Target, a bacterial Peptidase M24 domain-containing protein: MFGKASDKQRRVWDIVRKAQKAALKAARPGATCESVDRAARKVVEDAGFGPGYKFFAHRLGHGIGMEGHEYPYLVKGNTLVLEPGMTFSNEPGIYIYGEFGVRIEDCMVVTEKGARHLGGLEAESIDRPIGAD
Starting binder, a 93-residue minibinder: SLLRYRFHIELILEERGRERVVGEKDLEKESPDDALVEVGTTFKAKPGLYLARARGRDERGDEAIFVHETFAPPNSSSPEPDVDLDLPFFFNR

Backbone model:
Amino acid sequence: MFGKASDKQRRVWDIVRKAQKAALKAARPGATCESVDRAARKVVEDAGFGPGYKFFAHRLGHGIGMEGHEYPYLVKGNTLVLEPGMTFSNEPGIYIYGEFGVRIEDCMVVTEKGARHLGGLEAESIDRPIGAD
Amino acid sequence: SLLRYRFHIELILEERGRERVVGEKDLEKESPDDALVEVGTTFKAKPGLYLARARGRDERGDEAIFVHETFAPPNSSSPEPDVDLDLPFFFNR
């Protein structure tokens, strides 16, 4: 049903992945929720898909807990400070009206010195042990 | 007024640099003539890294494409938990 990804689709995919990585790098104890969103959003804007919410049309992520999709949001204006053990979705996207949209989502947990992706680490582990045979 | 939309959705398992379609659906929906049309769907799938590729077309022939990478974590209640997808399609209006 689907053809090959166009060059533009591949470029946008790479930008979204880079934005997700920038958010992961920014997420650490002492950072604010808004600073994590800003880190990902700056990557998207610097790549020519700005300003603000024009193409990256939503908040970066939300908190994950027993009550589901809860606070805190990774969003402009949220000055709540990150602490070890907090978990969030990390899901930047670029949406181009009339063409296509891309979103890359993972769950990240704030560690004592930074943050880590749950899916990225698990997928890497599965690939390396199984694929390295 | 309402338009008729058709959606084709593929769920693809990403494994060792290879992509394998593990789920596929065709859906129809009537929705207002808005720039944003959202479609929800669910796949049963093993835990893993997935790529959802989706194409929407309204009855006028306008298309929108959405690509979403997500990780389906292990679920203690089921070996093949639900992978719930919320797919926003951005049409040119």

The M24 family includes the methionine aminopeptidases. The site is built around an exposed target strand, Tyr95 to Asp106. Beside it lie a helix carrying Gln9, Trp13 and Arg17, the chain start around Phe2, and loops near Gly119 and Arg128.

The starting binder laid its strand 5 along the target strand, where the backbones of Ile65, Val67 and Glu69 formed hydrogen bonds. Between them, Phe66 packed on Tyr95, Gly101 and Arg103, while Glu69 made a salt bridge with Arg17. Phe90 covered Tyr95 and Tyr97, and Arg53 and Arg55 rested on Phe2.

Every structure and every binding label here comes from computation, not from experiment, so whether any of these designs really binds is unknown. Each design was compared with the best one so far, called the baseline.

### Phe71Leu

With Phe71Leu in place, the binder plausibly binds the target worse, so the baseline was kept. Phe71, on binder strand 5, had packed on target Gly119. Leucine is also hydrophobic but lacks the aromatic ring, which may matter here. The mutant's pose was too uncertain to show which contacts changed.

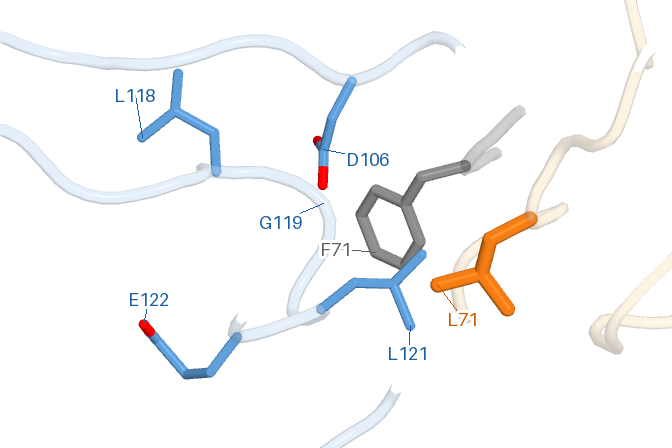
Phe71Leu near target Leu118, Gly119 and Leu121, with the old side chain gray, the new one orange and the target's residues blue. Only one of the repeated predictions is pictured each time, with dashes for its possible hydrogen bonds; the discussion ignores those that don't recur across predictions.

### Arg55Tyr

Per the model, Arg55Tyr probably lowers affinity for the target, and it was not carried forward. Arg55, on strand 4, had lain against target Phe2. Tyrosine could in principle stack on that ring, but it gives up arginine's positive charge. No reliable pose was obtained, so the contacts leave the result unexplained.

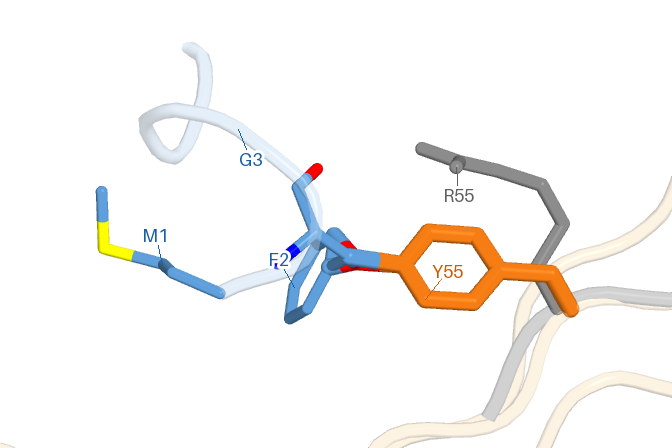
Arg55Tyr beside target Met1, Phe2 and Gly3.

### Val67Leu

In simulations of the complex, the Val67Leu variant binds far more favorably than the baseline, and it became the new baseline. Val67, in the middle of strand 5, had packed on target Trp13. Leu67 kept that contact and added Gln9 and Val102, with its backbone hydrogen bonds to Gly101 and Arg103 intact. The larger side chain probably fills this pocket better. The gain came despite the loss of a hydrogen bond between the side chains of His68 and target Arg103.

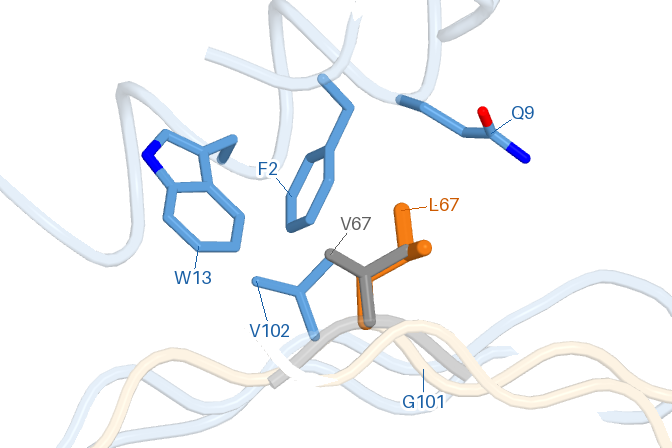
Val67Leu among target Gln9, Trp13, Gly101 and Val102.

### Ala52Gly

Relative to the baseline, Ala52Gly is predicted to make the interaction with the target weaker, so Ala52 stayed. This strand 4 residue had no steady target contact before or after the mutation, so any effect must be indirect. The modelled pose shifted: Leu67 lost Gln9 and Trp13, and the His68 side chain lost its hydrogen bond to the backbone of Arg103. New contacts from Leu49 to Leu121 and from Arg53 to Phe2 evidently did not compensate.

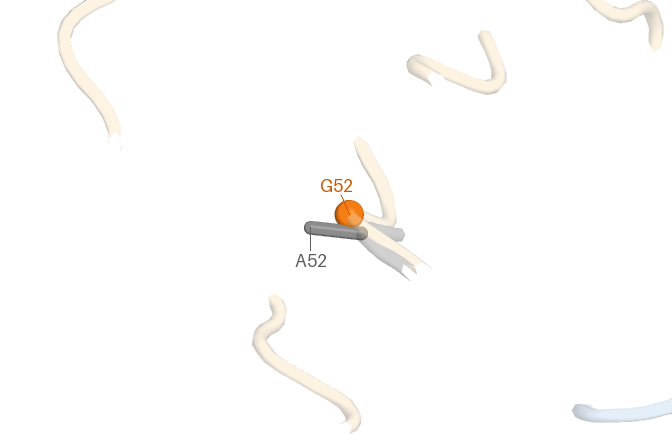
Ala52Gly on binder strand 4, with no target residue close enough to be drawn.

### Ala64Leu + Glu69Ile

With Ala64Leu and Glu69Ile in place, the binder plausibly binds the target much worse, and neither was kept. Leu64 gained packing on target Tyr97 and Gly98. Ile69 still packed on Trp13 and kept its backbone pairing, but it lost Ile104 and the salt bridge with Arg17. An uncharged side chain cannot replace that bridge, a likely part of the cost. The pose also shifted, with Leu51 leaving Trp13 and Phe66 leaving Arg103, so the two mutations cannot be judged separately.

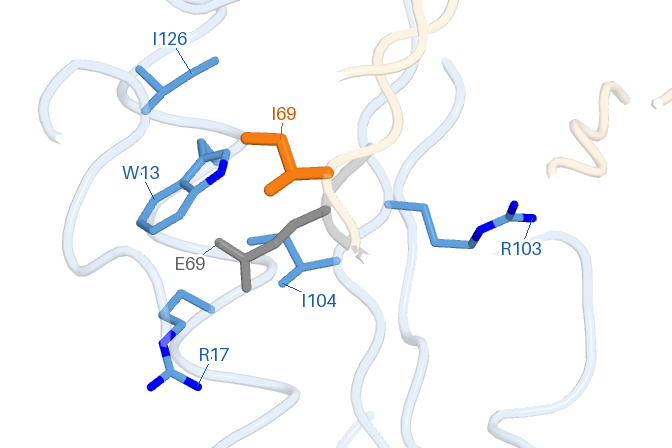
Glu69Ile near target Trp13, Arg17, Arg103 and Ile104.

### Glu19Ser + Leu51Met + Pro74Ile

Per the model, this trio probably lowers affinity for the target by a wide margin, and the baseline stood. On strand 2, the side chain of Glu19 had bonded to the backbone of target Phe2. Ser19 bonded instead to the backbone of Arg128 and packed on Pro129. Met51 also moved to Pro129, giving up Trp13, and Leu67 lost Trp13 as well. Residue 74 had no steady target contact in either form. The loss of hydrophobic cover on Trp13 may explain the drop, but no single mutation can be blamed.

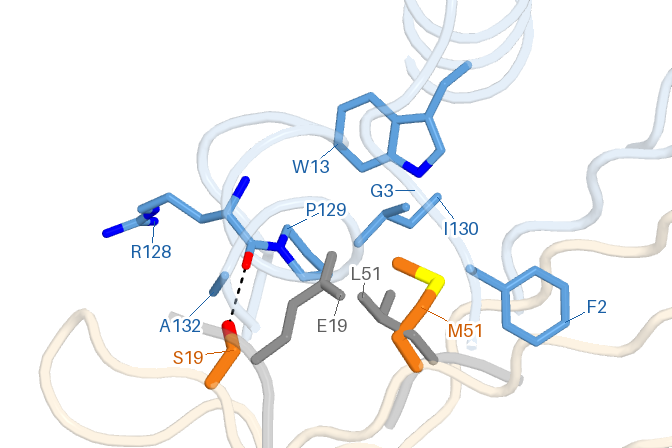
Glu19Ser and Leu51Met near target Phe2, Trp13, Arg128 and Pro129.

### Ala52Gly + Phe71Trp

In simulations of the complex, the Ala52Gly + Phe71Trp variant binds far less favorably than the baseline, and it was dropped. Trp71 packed on the same target residues as Phe71, Leu118 and Gly119. The one listed loss was the His68 side chain's hydrogen bond to the backbone of Arg103. Ala52Gly alone had carried a smaller predicted penalty against this same baseline, so the bulkier tryptophan may have added to it, though the contacts do not show how.

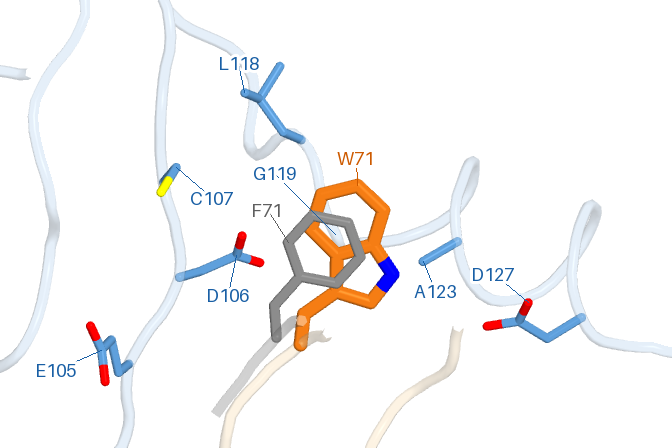
Phe71Trp near target Asp106, Leu118 and Gly119.

### Arg16Phe + Phe71Val

Relative to the baseline, Arg16Phe and Phe71Val together are predicted to make the interaction with the target much weaker, so both were rejected. Arg16, in a loop, had only grazed target Asp127, and Phe16 made no steady contact. Val71 still touched Gly119 but lost Leu118, as might be expected of a smaller side chain. Leu49 gained Leu121 and His68 gained a hydrogen bond to Arg103, without rescuing the prediction. The pair leaves each mutation's share unknown.

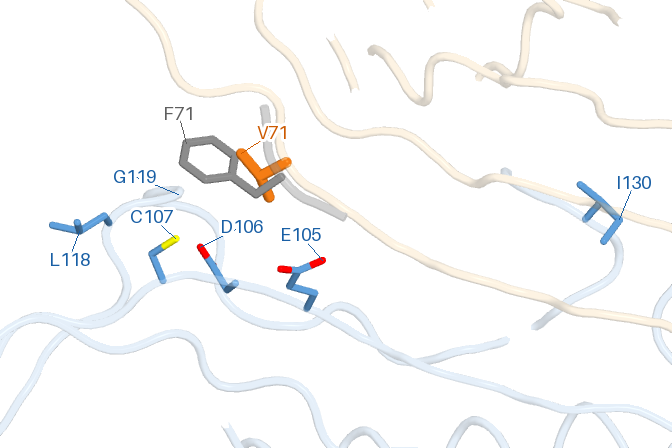
Phe71Val near target Leu118, Gly119 and Ile130.

### Glu63His + Thr70Asn + Asp86Tyr

With Glu63His, Thr70Asn and Asp86Tyr in place, the binder plausibly binds the target much worse, and the baseline was unchanged. Glu63 had sat at the fringe of the interface near target Gly98. Thr70 had formed a hydrogen bond with Glu105, and the backbone of Asp86 had bonded to Arg103. The mutant gave no trustworthy pose, so the contacts cannot say which substitution did the damage.

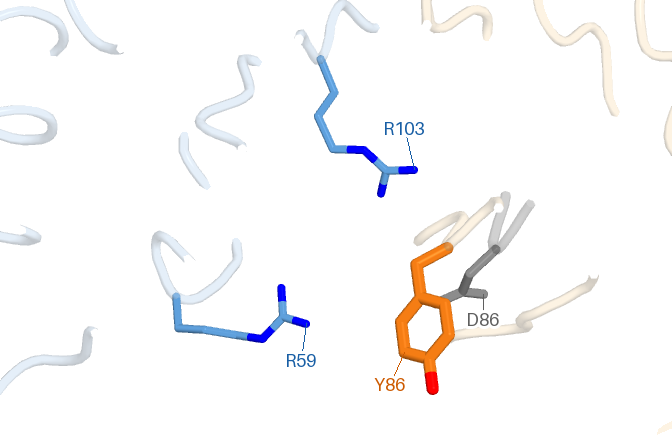
Asp86Tyr near target Arg59 and Arg103.

### Glu19Arg + Ala45Val

Per the model, Glu19Arg + Ala45Val probably boosts affinity for the target, and both mutations were carried forward. The side chain of Arg19 bonded to the backbone of target Arg128 and packed on Arg128 and Pro129, where Glu19 had bonded to the backbone of Phe2. Arginine's length may help it cover this loop. Arg53 and Arg55 also gained packing on Phe2. Residue 45 had no steady target contact in either form, but its contribution was not tested alone.

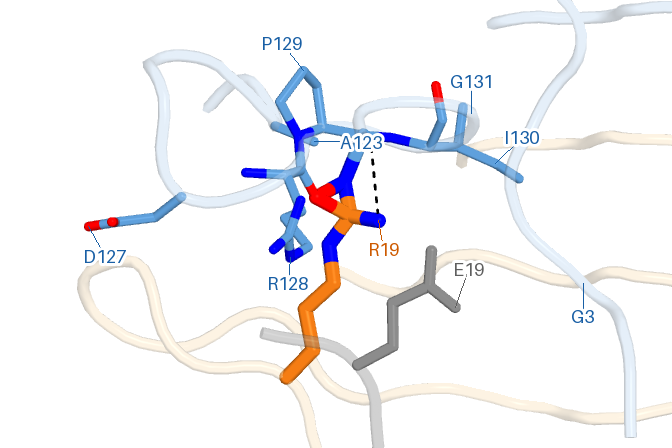
Glu19Arg beside target Asp127, Arg128, Pro129 and Ile130.

### Arg55Ile + Phe90Lys

In simulations of the complex, the Arg55Ile + Phe90Lys variant binds far less favorably than the baseline, and neither mutation was kept. The contacts changed little. Ile55 still packed on target Phe2, and Lys90 still lay on Tyr95 and Tyr97 with its backbone bonded to Gly98. His8 lost Phe2, while Asn92 gained Gly98. Replacing an aromatic ring with a charged chain beside two tyrosines may have cost favorable packing, but the pair does not isolate that effect.

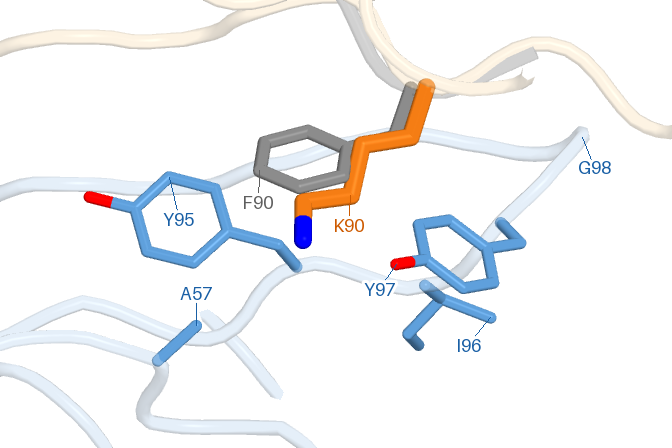
Phe90Lys near target Tyr95, Tyr97 and Gly98.

### Asp62Arg + Ile65Glu + Asn92Ala

Relative to the baseline, Asp62Arg, Ile65Glu and Asn92Ala together are predicted to make the interaction with the target stronger, and all three joined the baseline. Glu65 formed a hydrogen bond with target Gln9 while keeping its packing on Phe100 and its backbone pairing with Glu99 and Gly101. A polar side chain plausibly suits Gln9 better than isoleucine did. Elsewhere, the side chains of Glu10 and Arg53 gained hydrogen bonds to the backbones of Met1 and Gly3. Residue 62 made no steady contact, residue 92 stayed marginal, and the credit remains shared.

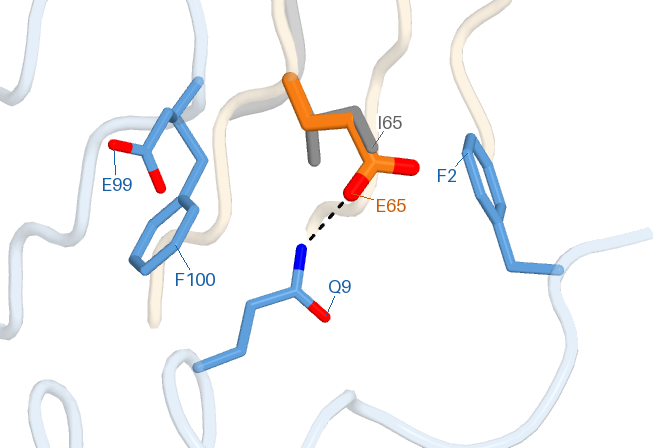
Ile65Glu near target Gln9, Glu99 and Phe100.

### Glu15Trp + Arg55Val

With Glu15Trp and Arg55Val in place, the binder plausibly binds the target much worse, so the baseline held. Residue 15, on strand 1, had no steady target contact in either form. Val55 lost target Phe2, which its shorter side chain may no longer reach. His8 and Glu10 also left Phe2, and Glu10 lost its bond to the backbone of Met1. Arg19 moved onto Phe2, but that did not offset the predicted loss.

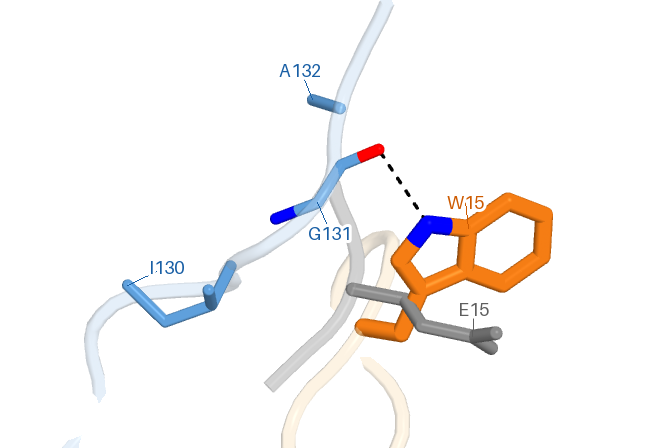
Glu15Trp near target Ile130, Gly131 and Ala132.

### Arg53Glu

Per the model, Arg53Glu probably lowers affinity for the target substantially, and Arg53 was retained. Glu53 still packed on target Phe2 but lost the side-chain hydrogen bond to the backbone of Gly3. His8 and Glu10 lost their packing on Phe2, and Leu49 lost Glu122. Glutamate is shorter than arginine and opposite in charge, which may be why it could not hold this corner together.

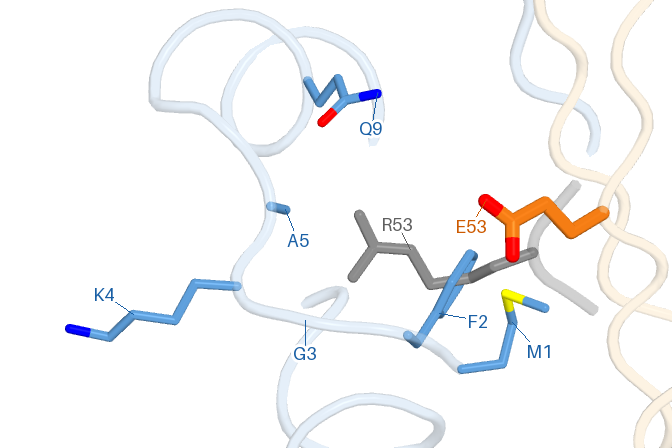
Arg53Glu near target Phe2, Gly3 and Lys4.

### Glu65Asp + Ala92Leu

In simulations of the complex, the Glu65Asp + Ala92Leu variant binds far less favorably than the baseline, and it was not adopted. Asp65 kept the hydrogen bond to target Gln9 but lost its packing on Phe100 and its backbone bond to Glu99. Leu92 packed on Tyr95 and Tyr97, yet this added hydrophobic contact brought no predicted benefit. Glu10 lost both Met1 and Phe2. Aspartate's shorter side chain may be part of the problem, though the pair leaves this open.

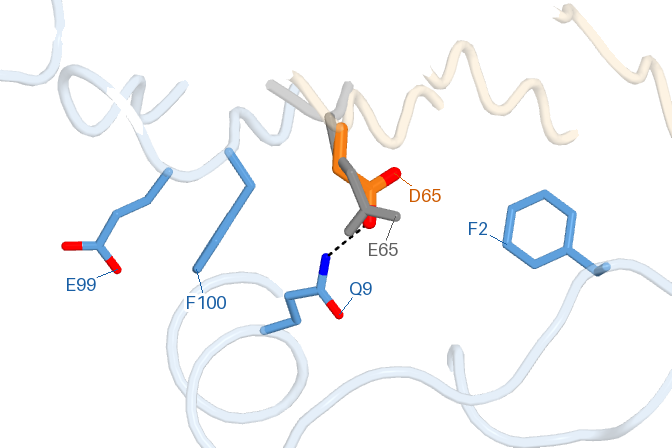
Glu65Asp, from the pair with Ala92Leu, near target Gln9, Glu99 and Phe100.

### Glu65Asp + Phe71Gln

Relative to the baseline, Glu65Asp and Phe71Gln together are predicted to make the interaction with the target much weaker, so neither was kept. This time Asp65 held Phe100 and its backbone pairing but lost Gln9. Gln71 gained a hydrogen bond to target Asp106 and still packed on Gly119. Leu67 lost Trp13 and Phe100, and the His68 side chain lost the backbone of Arg103. The lost hydrophobic packing may outweigh the new polar contact.

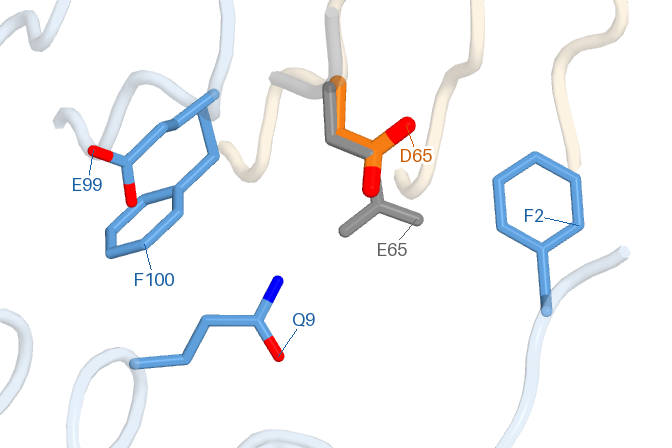
Glu65Asp, from the pair with Phe71Gln, near target Gln9, Glu99 and Phe100.

### Glu10Asp

With Glu10Asp in place, the binder plausibly binds the target much worse, and Glu10 was kept. Its side chain, on strand 1, had bonded to the backbone of target Met1 and packed on Phe2. Asp10 did neither steadily. The charge is the same, so the shorter reach is the likely difference. His8 and Arg55 also lost Phe2, and only Ile12 gained it.

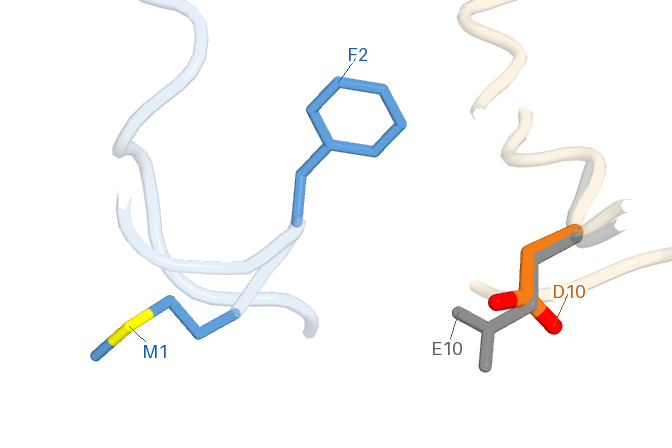
Glu10Asp near target Met1 and Phe2.

### Arg53Val + Phe66Glu + Glu69Arg

Per the model, Arg53Val + Phe66Glu + Glu69Arg probably lowers affinity for the target by a large margin, and the baseline stayed as it was. Arg53 had held Phe2 and Gly3, Phe66 had packed on Tyr95, Gly101 and Arg103, and Glu69 had bridged to Arg17. Arg69 would place like charges together at that bridge, a plausible source of trouble. No dependable pose emerged, so the three effects cannot be separated.

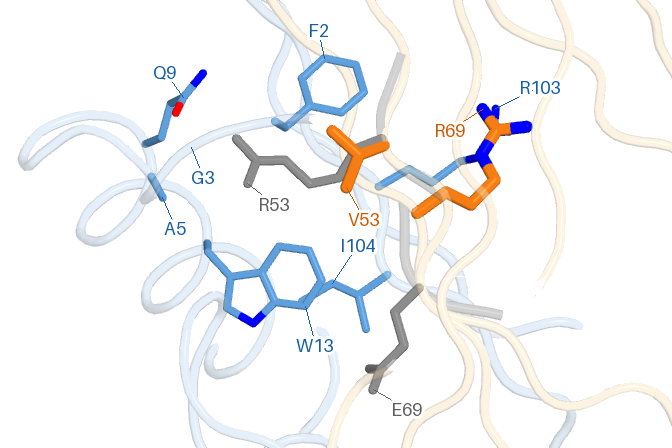
Glu69Arg and Arg53Val, laid onto the earlier design's pose, near target Phe2, Trp13 and Arg103.

### The final design

The best design carries Glu19Arg, Ala45Val, Asp62Arg, Ile65Glu, Val67Leu and Asn92Ala, and is predicted to bind far better than the starting binder.

Final binder: SLLRYRFHIELILEERGRRRVVGEKDLEKESPDDALVEVGTTFKVKPGLYLARARGRDERGREAEFLHETFAPPNSSSPEPDVDLDLPFFFAR

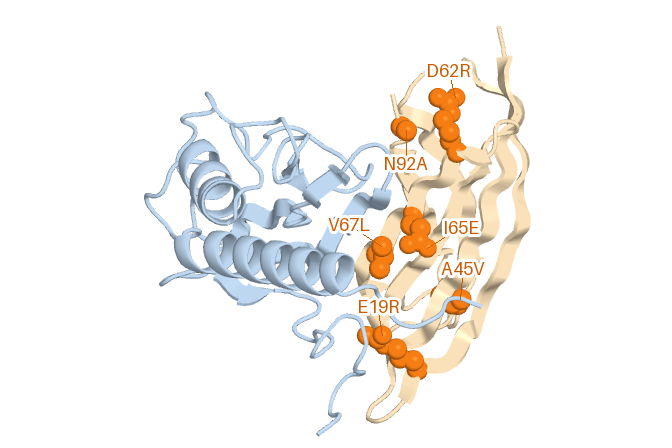
The whole final complex, with the target pale blue, the binder pale orange, and the side chains at positions 19, 45, 62, 65, 67 and 92 as orange spheres.

### What this target wants from a binder

The predictions favor a binder strand paired with target residues 99 to 105, with side chains matched to each neighbor. At position 67 they favor leucine over valine, filling the space around Gln9, Trp13, Phe100 and Val102. This was the clearest single gain.

Around the target's chain start, they favor long, charged side chains. Glu10 outperformed aspartate and Arg53 outperformed glutamate in single tests. Arg55 outperformed tyrosine, while isoleucine and valine there failed only in combinations.

Position 71 favors phenylalanine. Leucine was predicted to be worse alone, and tryptophan, valine and glutamine each appeared in losing pairs. Phe66 and Phe90 probably serve the aromatic patch at Tyr95 and Tyr97, though their replacements were never tested alone.

Glu69 appears suited to Arg17, and Glu65 to Gln9 and Phe100. Arg19 seems to suit the loop around Arg128. All three inferences rest on combined mutations.

The predictions caution against shortening Glu10, reversing the charge at Arg53, or trimming Ala52 to glycine, even though residue 52 does not touch the target. They also show that an added contact is no guarantee of a better binder: several designs gained packing or hydrogen bonds and were still predicted to bind worse.